# A minibinder for a Komagataella Roadblock/LAMTOR2 domain

The starting design is a 91-residue helical minibinder that rests its second and third helices against a Roadblock/LAMTOR2 domain-containing protein from Komagataella. Every structure and binding outcome here is computed, and none is measured.

Target sequence: MLHSRNIAKVLQQGFKPSQLTDESPLAVALITRDGELLSTAMEKSIISNSQVEGDSSFSKSTLSKNDLKIYSLVAIREYHSYQKTQAESGGKVENWHATTIGERRVLLYSIENTDLLLLSVTRLSYPGDIALIRSQILSETLAAGLQGFKLTAH

Starting binder: HSSSSSEERLRRIREMIRFLEEVRRQVEEGKIDELEGGKLALSFFARQGFEGFDKEFLRAAGFLIEAVDEGNKDLFLKAIDRMIEVLEKKL

The predicted pose of the binder on its target:
Amino acid sequence: MLHSRNIAKVLQQGFKPSQLTDESPLAVALITRDGELLSTAMEKSIISNSQVEGDSSFSKSTLSKNDLKIYSLVAIREYHSYQKTQAESGGKVENWHATTIGERRVLLYSIENTDLLLLSVTRLSYPGDIALIRSQILSETLAAGLQGFKLTAH
Amino acid sequence: HSSSSSEERLRRIREMIRFLEEVRRQVEEGKIDELEGGKLALSFFARQGFEGFDKEFLRAAGFLIEAVDEGNKDLFLKAIDRMIEVLEKKL
């Protein structure tokens, strides 16, 4: 059964360390097809209460929720365009799509048997295959938890 | 124009299968551990572009990552075997 606290715990699994990379995702979110953020997990800032040395040259390592909302809308639009292109050409439509926005990779996954999506945001230096593989597993965990939840309860 | 020929795709799938079989053998024989095997397999997939892999392949690859992170040789070998099975279905 998925309550909001349990959804957040599942999303936090997207930040689990791996021996295959020393980097982490920037954000993982459960979103609606309209781009509404239902639950989010975000990388903690590396910036302390004190200002970080390196000032304006320091690379931004976090996302705001407003940034994440913009990314979700762009990713959904790109996913729909991909689906349309594949349908028209007879190509295979995967349950996921990757879009590059600035210097970040945005992965979108359709969660099986729901009308919800999993959004994952990583730096381009994060291994794309690991991002893709881990997001697939996370989407399956969410799908299993969401099956006991009625979509009409909105 | 960016599509590959059917023959080129089949050749790439056979190459992936042969590569995975070699990684499996080296891990099974103890010549490399799960971490080294996982790095080899994933770097090879990155070179293939990873486009078009379906959810069955990604699920099996997820068990591979889990096996690496837990140091679980048996799970690693099972995950490799499943990845090969999924690829063989595409031939």

Binder Leu58, Ala61 and Ile65 gather around target Ile133, on a helix. To one side, binder Val68 and Asp69 meet the target loop from Ser18 to Leu20. To the other, binder Lys55 and Arg59 pair with target Glu112 and Glu140. All swaps are in the binder, and each mutant is compared with the parent sequence, the best design so far.

## Facing the target helix

Which way does binding move with methionine in place of Leu58 and tyrosine in place of Gly62?

Upward: predicted binding improves. Glycine only grazes target Ile133 and Ile137, whereas tyrosine packs against both, plausibly covering exposed hydrophobic surface. Met58 keeps leucine's contacts except target Trp96. Neither swap is tested alone, and both enter the parent sequence.

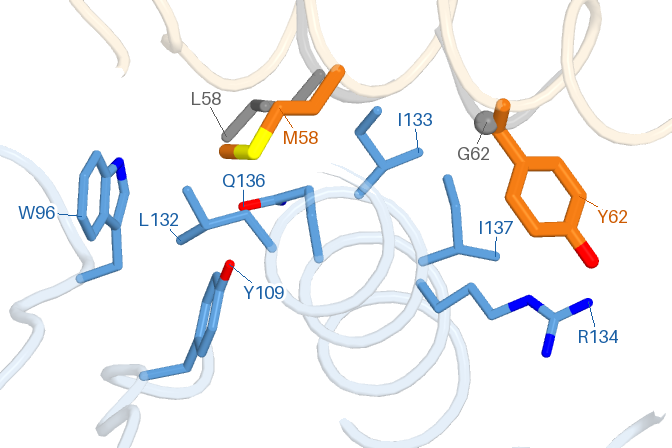
Methionine in place of Leu58 and tyrosine in place of Gly62 near target Ile133 and Ile137, with old side chains gray, new ones orange and target residues blue. Each close-up shows one of several predicted models, with close polar atoms joined by dashes; the description keeps to bonds found in a majority of the models.

What happens with alanine in place of Met16, arginine in place of Ala46 and glutamine in place of Ala61?

Modelled binding improves. Arg46 forms a salt bridge with target Asp129, which alanine scarcely reaches. Gln61 still touches target Ile133, and position 16 has no lasting contact. The charge pair is the likeliest explanation, though it is not isolated. All three swaps carry forward.

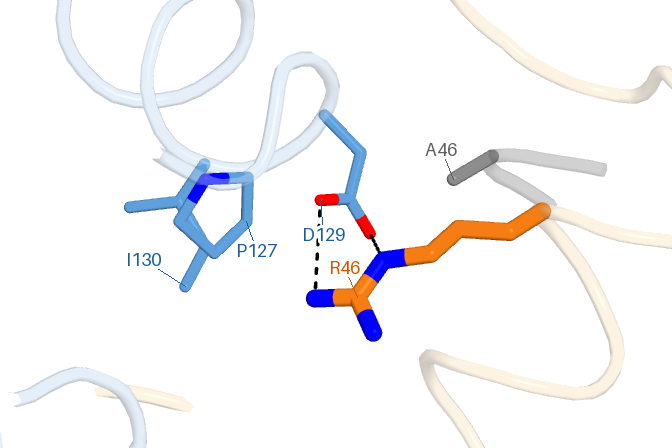
Arginine in place of Ala46, with target Pro127, Asp129 and Ile130.

How is recognition affected by threonine in place of Lys55, tyrosine in place of Met58 and tryptophan in place of Ile65?

Predicted recognition suffers badly, and no reliable bound arrangement emerges. In the parent, which stands, Met58 and Ile65 both lie against target Ile133, so larger rings may crowd this patch.

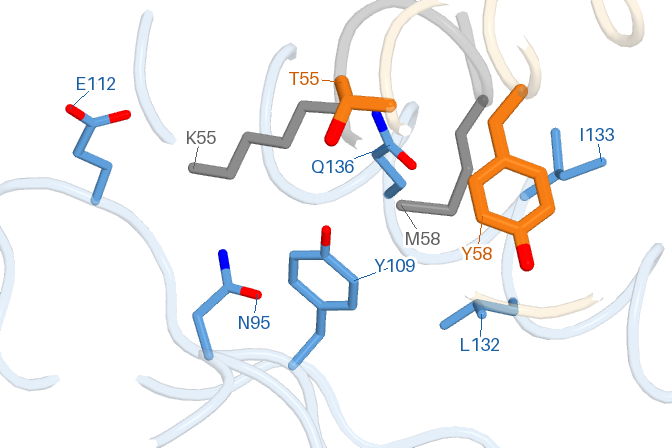
Tyrosine in place of Met58 and threonine in place of Lys55, with target Leu132, Ile133 and Gln136.

## The binder loop and its neighbours

In which direction does binding go with valine in place of Glu51, glutamine in place of Lys55 and valine in place of Tyr62?

Sharply downward, by prediction. Val51 cannot keep glutamate's salt bridge to target Arg105, and binder positions 58 and 62 both lose target Ile133. Gln55 hydrogen-bonds to target Tyr109 and Gln136, apparently too little compensation. The mutant is dropped.

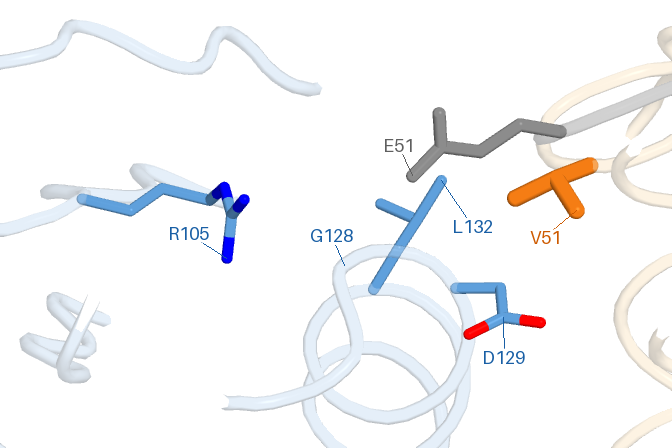
Valine in place of Glu51, with target Arg105, Asp129 and Leu132.

What if we go with arginine in place of Glu51 and glutamate in place of Gln61?

Computed binding gets much weaker. Arg51 loses the bridge to target Arg105, whose charge it now shares. Glu61 still meets target Ile133, but a charge beside that hydrophobic side chain may be costly. The parent stays.

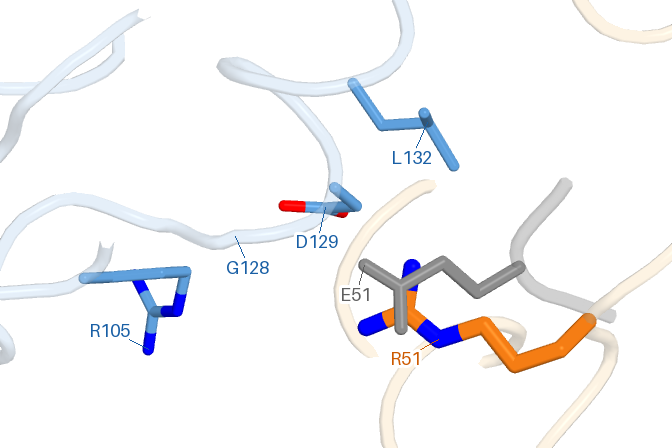
Arginine in place of Glu51, with target Arg105 and Asp129.

## The target loop and the rim

How does recognition fare with leucine in place of Arg46, histidine in place of Arg59 and asparagine in place of Asp69?

It is predicted to suffer greatly, and the binder cannot be placed with confidence. The swaps remove the arginines that pair with target Asp129 and Glu140 and neutralise the partner of target Ser18. Any of these could matter, and none is kept.

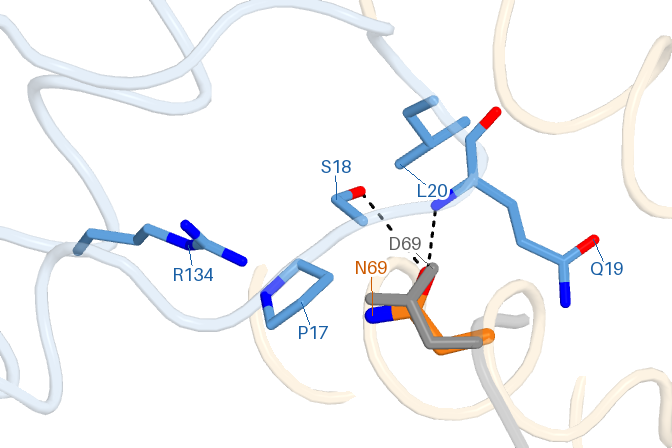
Asparagine in place of Asp69, with target Ser18 and Gln19.

Where does binding head with isoleucine in place of Leu42, leucine in place of Gln61 and serine in place of Asp69?

Steeply downward in the model, so the parent stands. The binder sits differently, with Ile42 on target Ile70 and Ile101, Ser69 on target Leu73, and Leu61 without a steady partner. Losing aspartate's hydrogen bonds to target Ser18 and Gln19 may help unseat it.

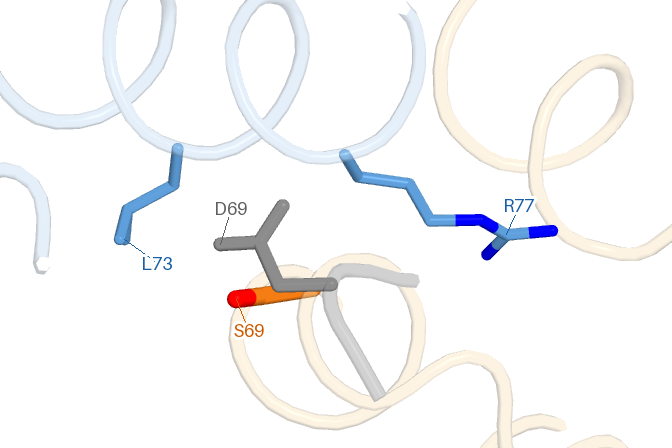
Serine in place of Asp69 near target Leu73 and Arg77, with the old binder laid onto the new pose.

What comes of methionine in place of Phe53, phenylalanine in place of Gln61 and isoleucine in place of Val68?

Predicted binding gets far weaker. Positions 61 and 68 keep their partners, position 53 loses only a glancing touch on target Lys92, and binder Met58 leaves target Gln136. These shifts hardly explain so large a fall. The swaps are discarded.

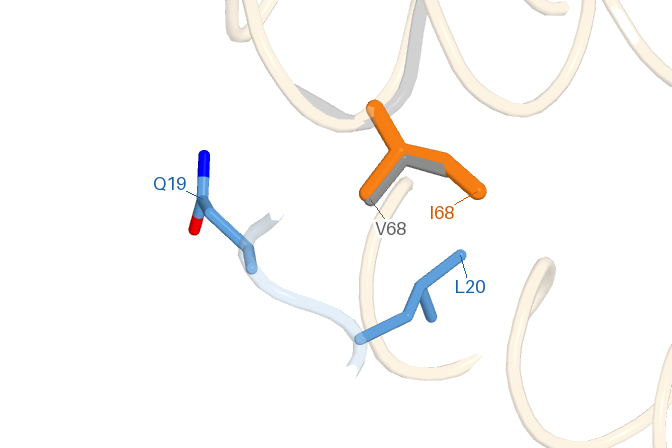
Isoleucine in place of Val68, with target Gln19 and Leu20.

Does recognition change with glutamine in place of Lys39 and arginine in place of Lys55?

Modelled recognition looks essentially the same. Arg55 keeps the contacts with target Gln136 and adds a salt bridge to target Glu112, perhaps too exposed to water to add much. Position 39 still just brushes target Leu20. The parent is retained.

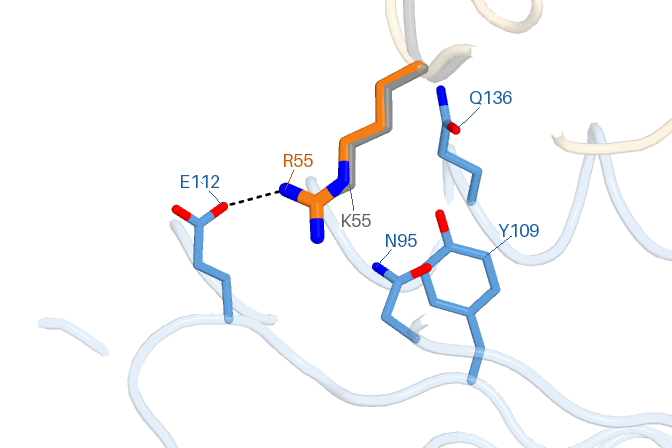
Arginine in place of Lys55, with target Glu112 and Gln136.

Which way does binding shift with valine in place of Leu35, glutamine in place of Ile65 and leucine in place of Glu66?

Predicted binding deteriorates severely, with no dependable pose. Glutamine brings a polar group where isoleucine nestles among target Leu20, Ile130 and Ile133, and Leu66 cannot form a salt bridge with target Lys16. Both may contribute, as may shortening the side chain on target Gln19. Nothing carries forward.

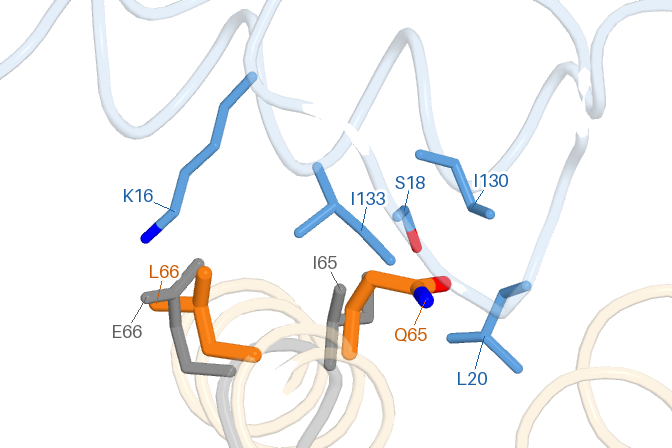
Glutamine in place of Ile65 and leucine in place of Glu66, laid onto the earlier pose near target Lys16, Leu20 and Ile133.

What happens with glutamate in place of Ser6, valine in place of Met58 and asparagine in place of Asp69?

Binding is expected to get much weaker. The shorter Val58 no longer reaches target Leu132. Asn69 keeps hydrogen bonds to target Ser18 and the Gln19 backbone, but its own backbone bond to that glutamine goes. Either loss could count, while position 6 has no steady contact. The parent stays.

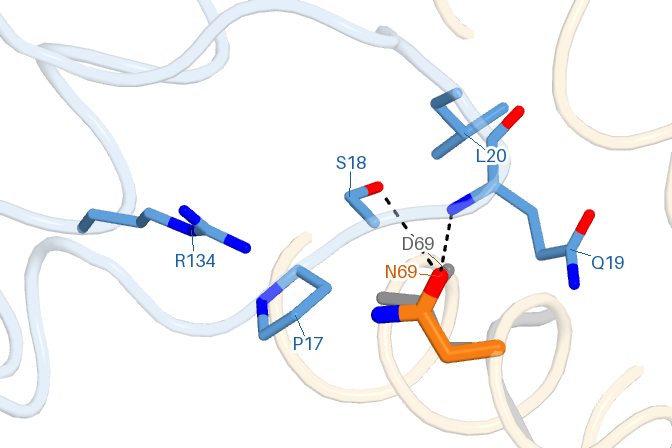
Asparagine in place of Asp69, with target Ser18, Gln19 and Arg134.

## Around the binder's second and third helices

How does recognition respond to methionine in place of Leu42, lysine in place of Asp74 and isoleucine in place of Val86?

Predicted recognition improves. Leucine's packing on target Leu20 gives way to light methionine contacts with target Leu20, Asp129, Ile130 and Ile133. Positions 74 and 86 have no steady target contact, and binder Asp69 loses its backbone bond to target Gln19. The contacts do not explain the gain, but all three swaps join the parent sequence.

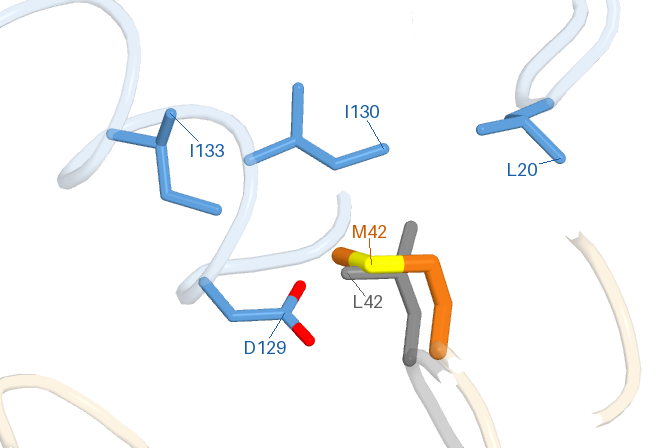
Methionine in place of Leu42, with target Leu20, Asp129, Ile130 and Ile133.

What direction does binding take with isoleucine in place of Leu35, arginine in place of Lys55 and tyrosine in place of Met58?

Far downward, as computed. All three positions keep their partners and Arg55 adds a bridge to target Glu112, but binder Val68 loses its backbone bond to target Gln19. Since Arg55 is tolerated in an earlier mutant, tyrosine's bulk or isoleucine's branching is more suspect. The mutant is set aside.

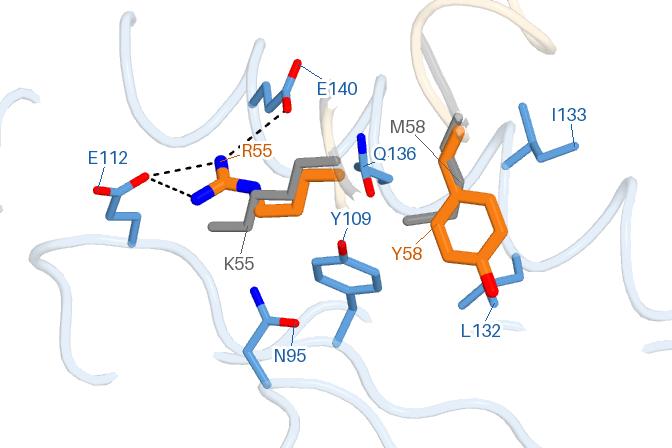
Arginine in place of Lys55 and tyrosine in place of Met58, with target Glu112, Leu132 and Gln136.

What if we take valine in place of Glu51 and lysine in place of Gly71?

Modelled binding gets weaker. Val51 still touches target Asp129 but gives up the bridge to target Arg105, a likely cause. Binder Lys55 and Val68 also lose backbone hydrogen bonds, and Lys71 finds no lasting partner. The parent stands.

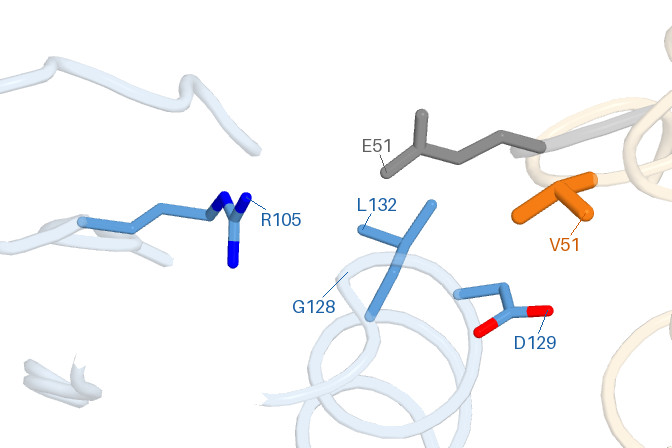
Valine in place of Glu51, with target Arg105 and Asp129.

How is recognition affected by leucine in place of Met42, lysine in place of Arg46 and glutamate in place of Gln61?

It suffers heavily in the prediction. Leu42 packs against the target, but Lys46 fails to hold target Asp129, which now has binder Glu51 and Glu61 nearby. Repulsion among these acids is plausible, and binder Ile65 also slips off target Ile133. The swaps are not kept.

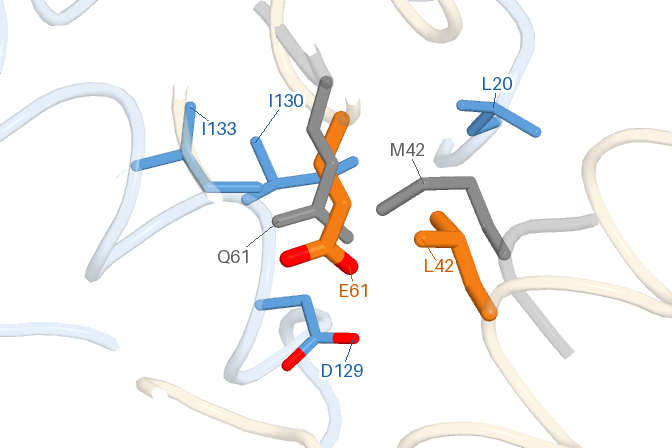
Leucine in place of Met42 and glutamate in place of Gln61, with target Leu20, Asp129 and Ile133.

Does binding move either way with arginine in place of Lys39 and alanine in place of Lys90?

No clear change is predicted. Arg39 only skims target Gln19 and Leu20, much as lysine skims the latter, and position 90 has no steady contact either way. The parent remains.

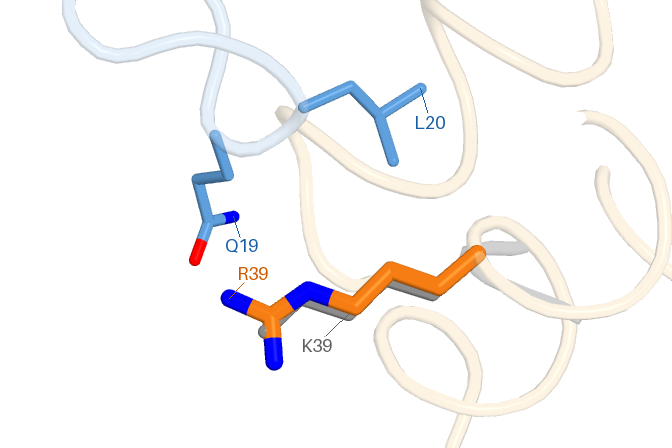
Arginine in place of Lys39, with target Gln19 and Leu20.

## The whole interface

The best design carries Ala16, Met42, Arg46, Met58, Gln61, Tyr62, Lys74 and Ile86. Its interface is confidently modelled, and it is predicted to bind far better than the starting design.

Final binder: HSSSSSEERLRRIREAIRFLEEVRRQVEEGKIDELEGGKLAMSFFRRQGFEGFDKEFMRAQYFLIEAVDEGNKKLFLKAIDRMIEILEKKL

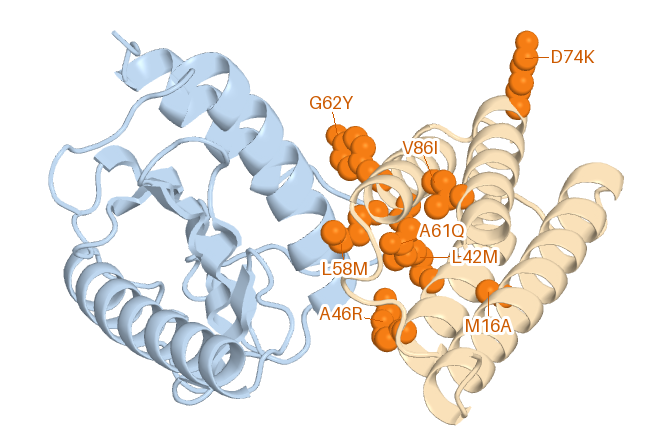
The final complex, with the target pale blue, the binder pale orange and side chains that differ from the start as orange spheres.

The predictions favor hydrophobic cover for target Leu20, Leu132, Ile133 and Ile137, supplied by binder Met58, Tyr62 and Ile65, with neutral Gln61 alongside. Around that patch they favor complementary charges: binder Arg46, Glu51 and Arg59 facing target Asp129, Arg105 and Glu140, respectively. At the target loop, they favor packing from binder Leu35 and Val68 and hydrogen bonds from Asp69.

Mutants with tyrosine or valine at 58, glutamate or a large hydrophobic residue at 61, or replacements for Arg46, Glu51, Ile65 or Asp69 all fare worse in prediction. These are the choices to avoid, bearing in mind that each comes with other swaps and none is shown to be harmful alone.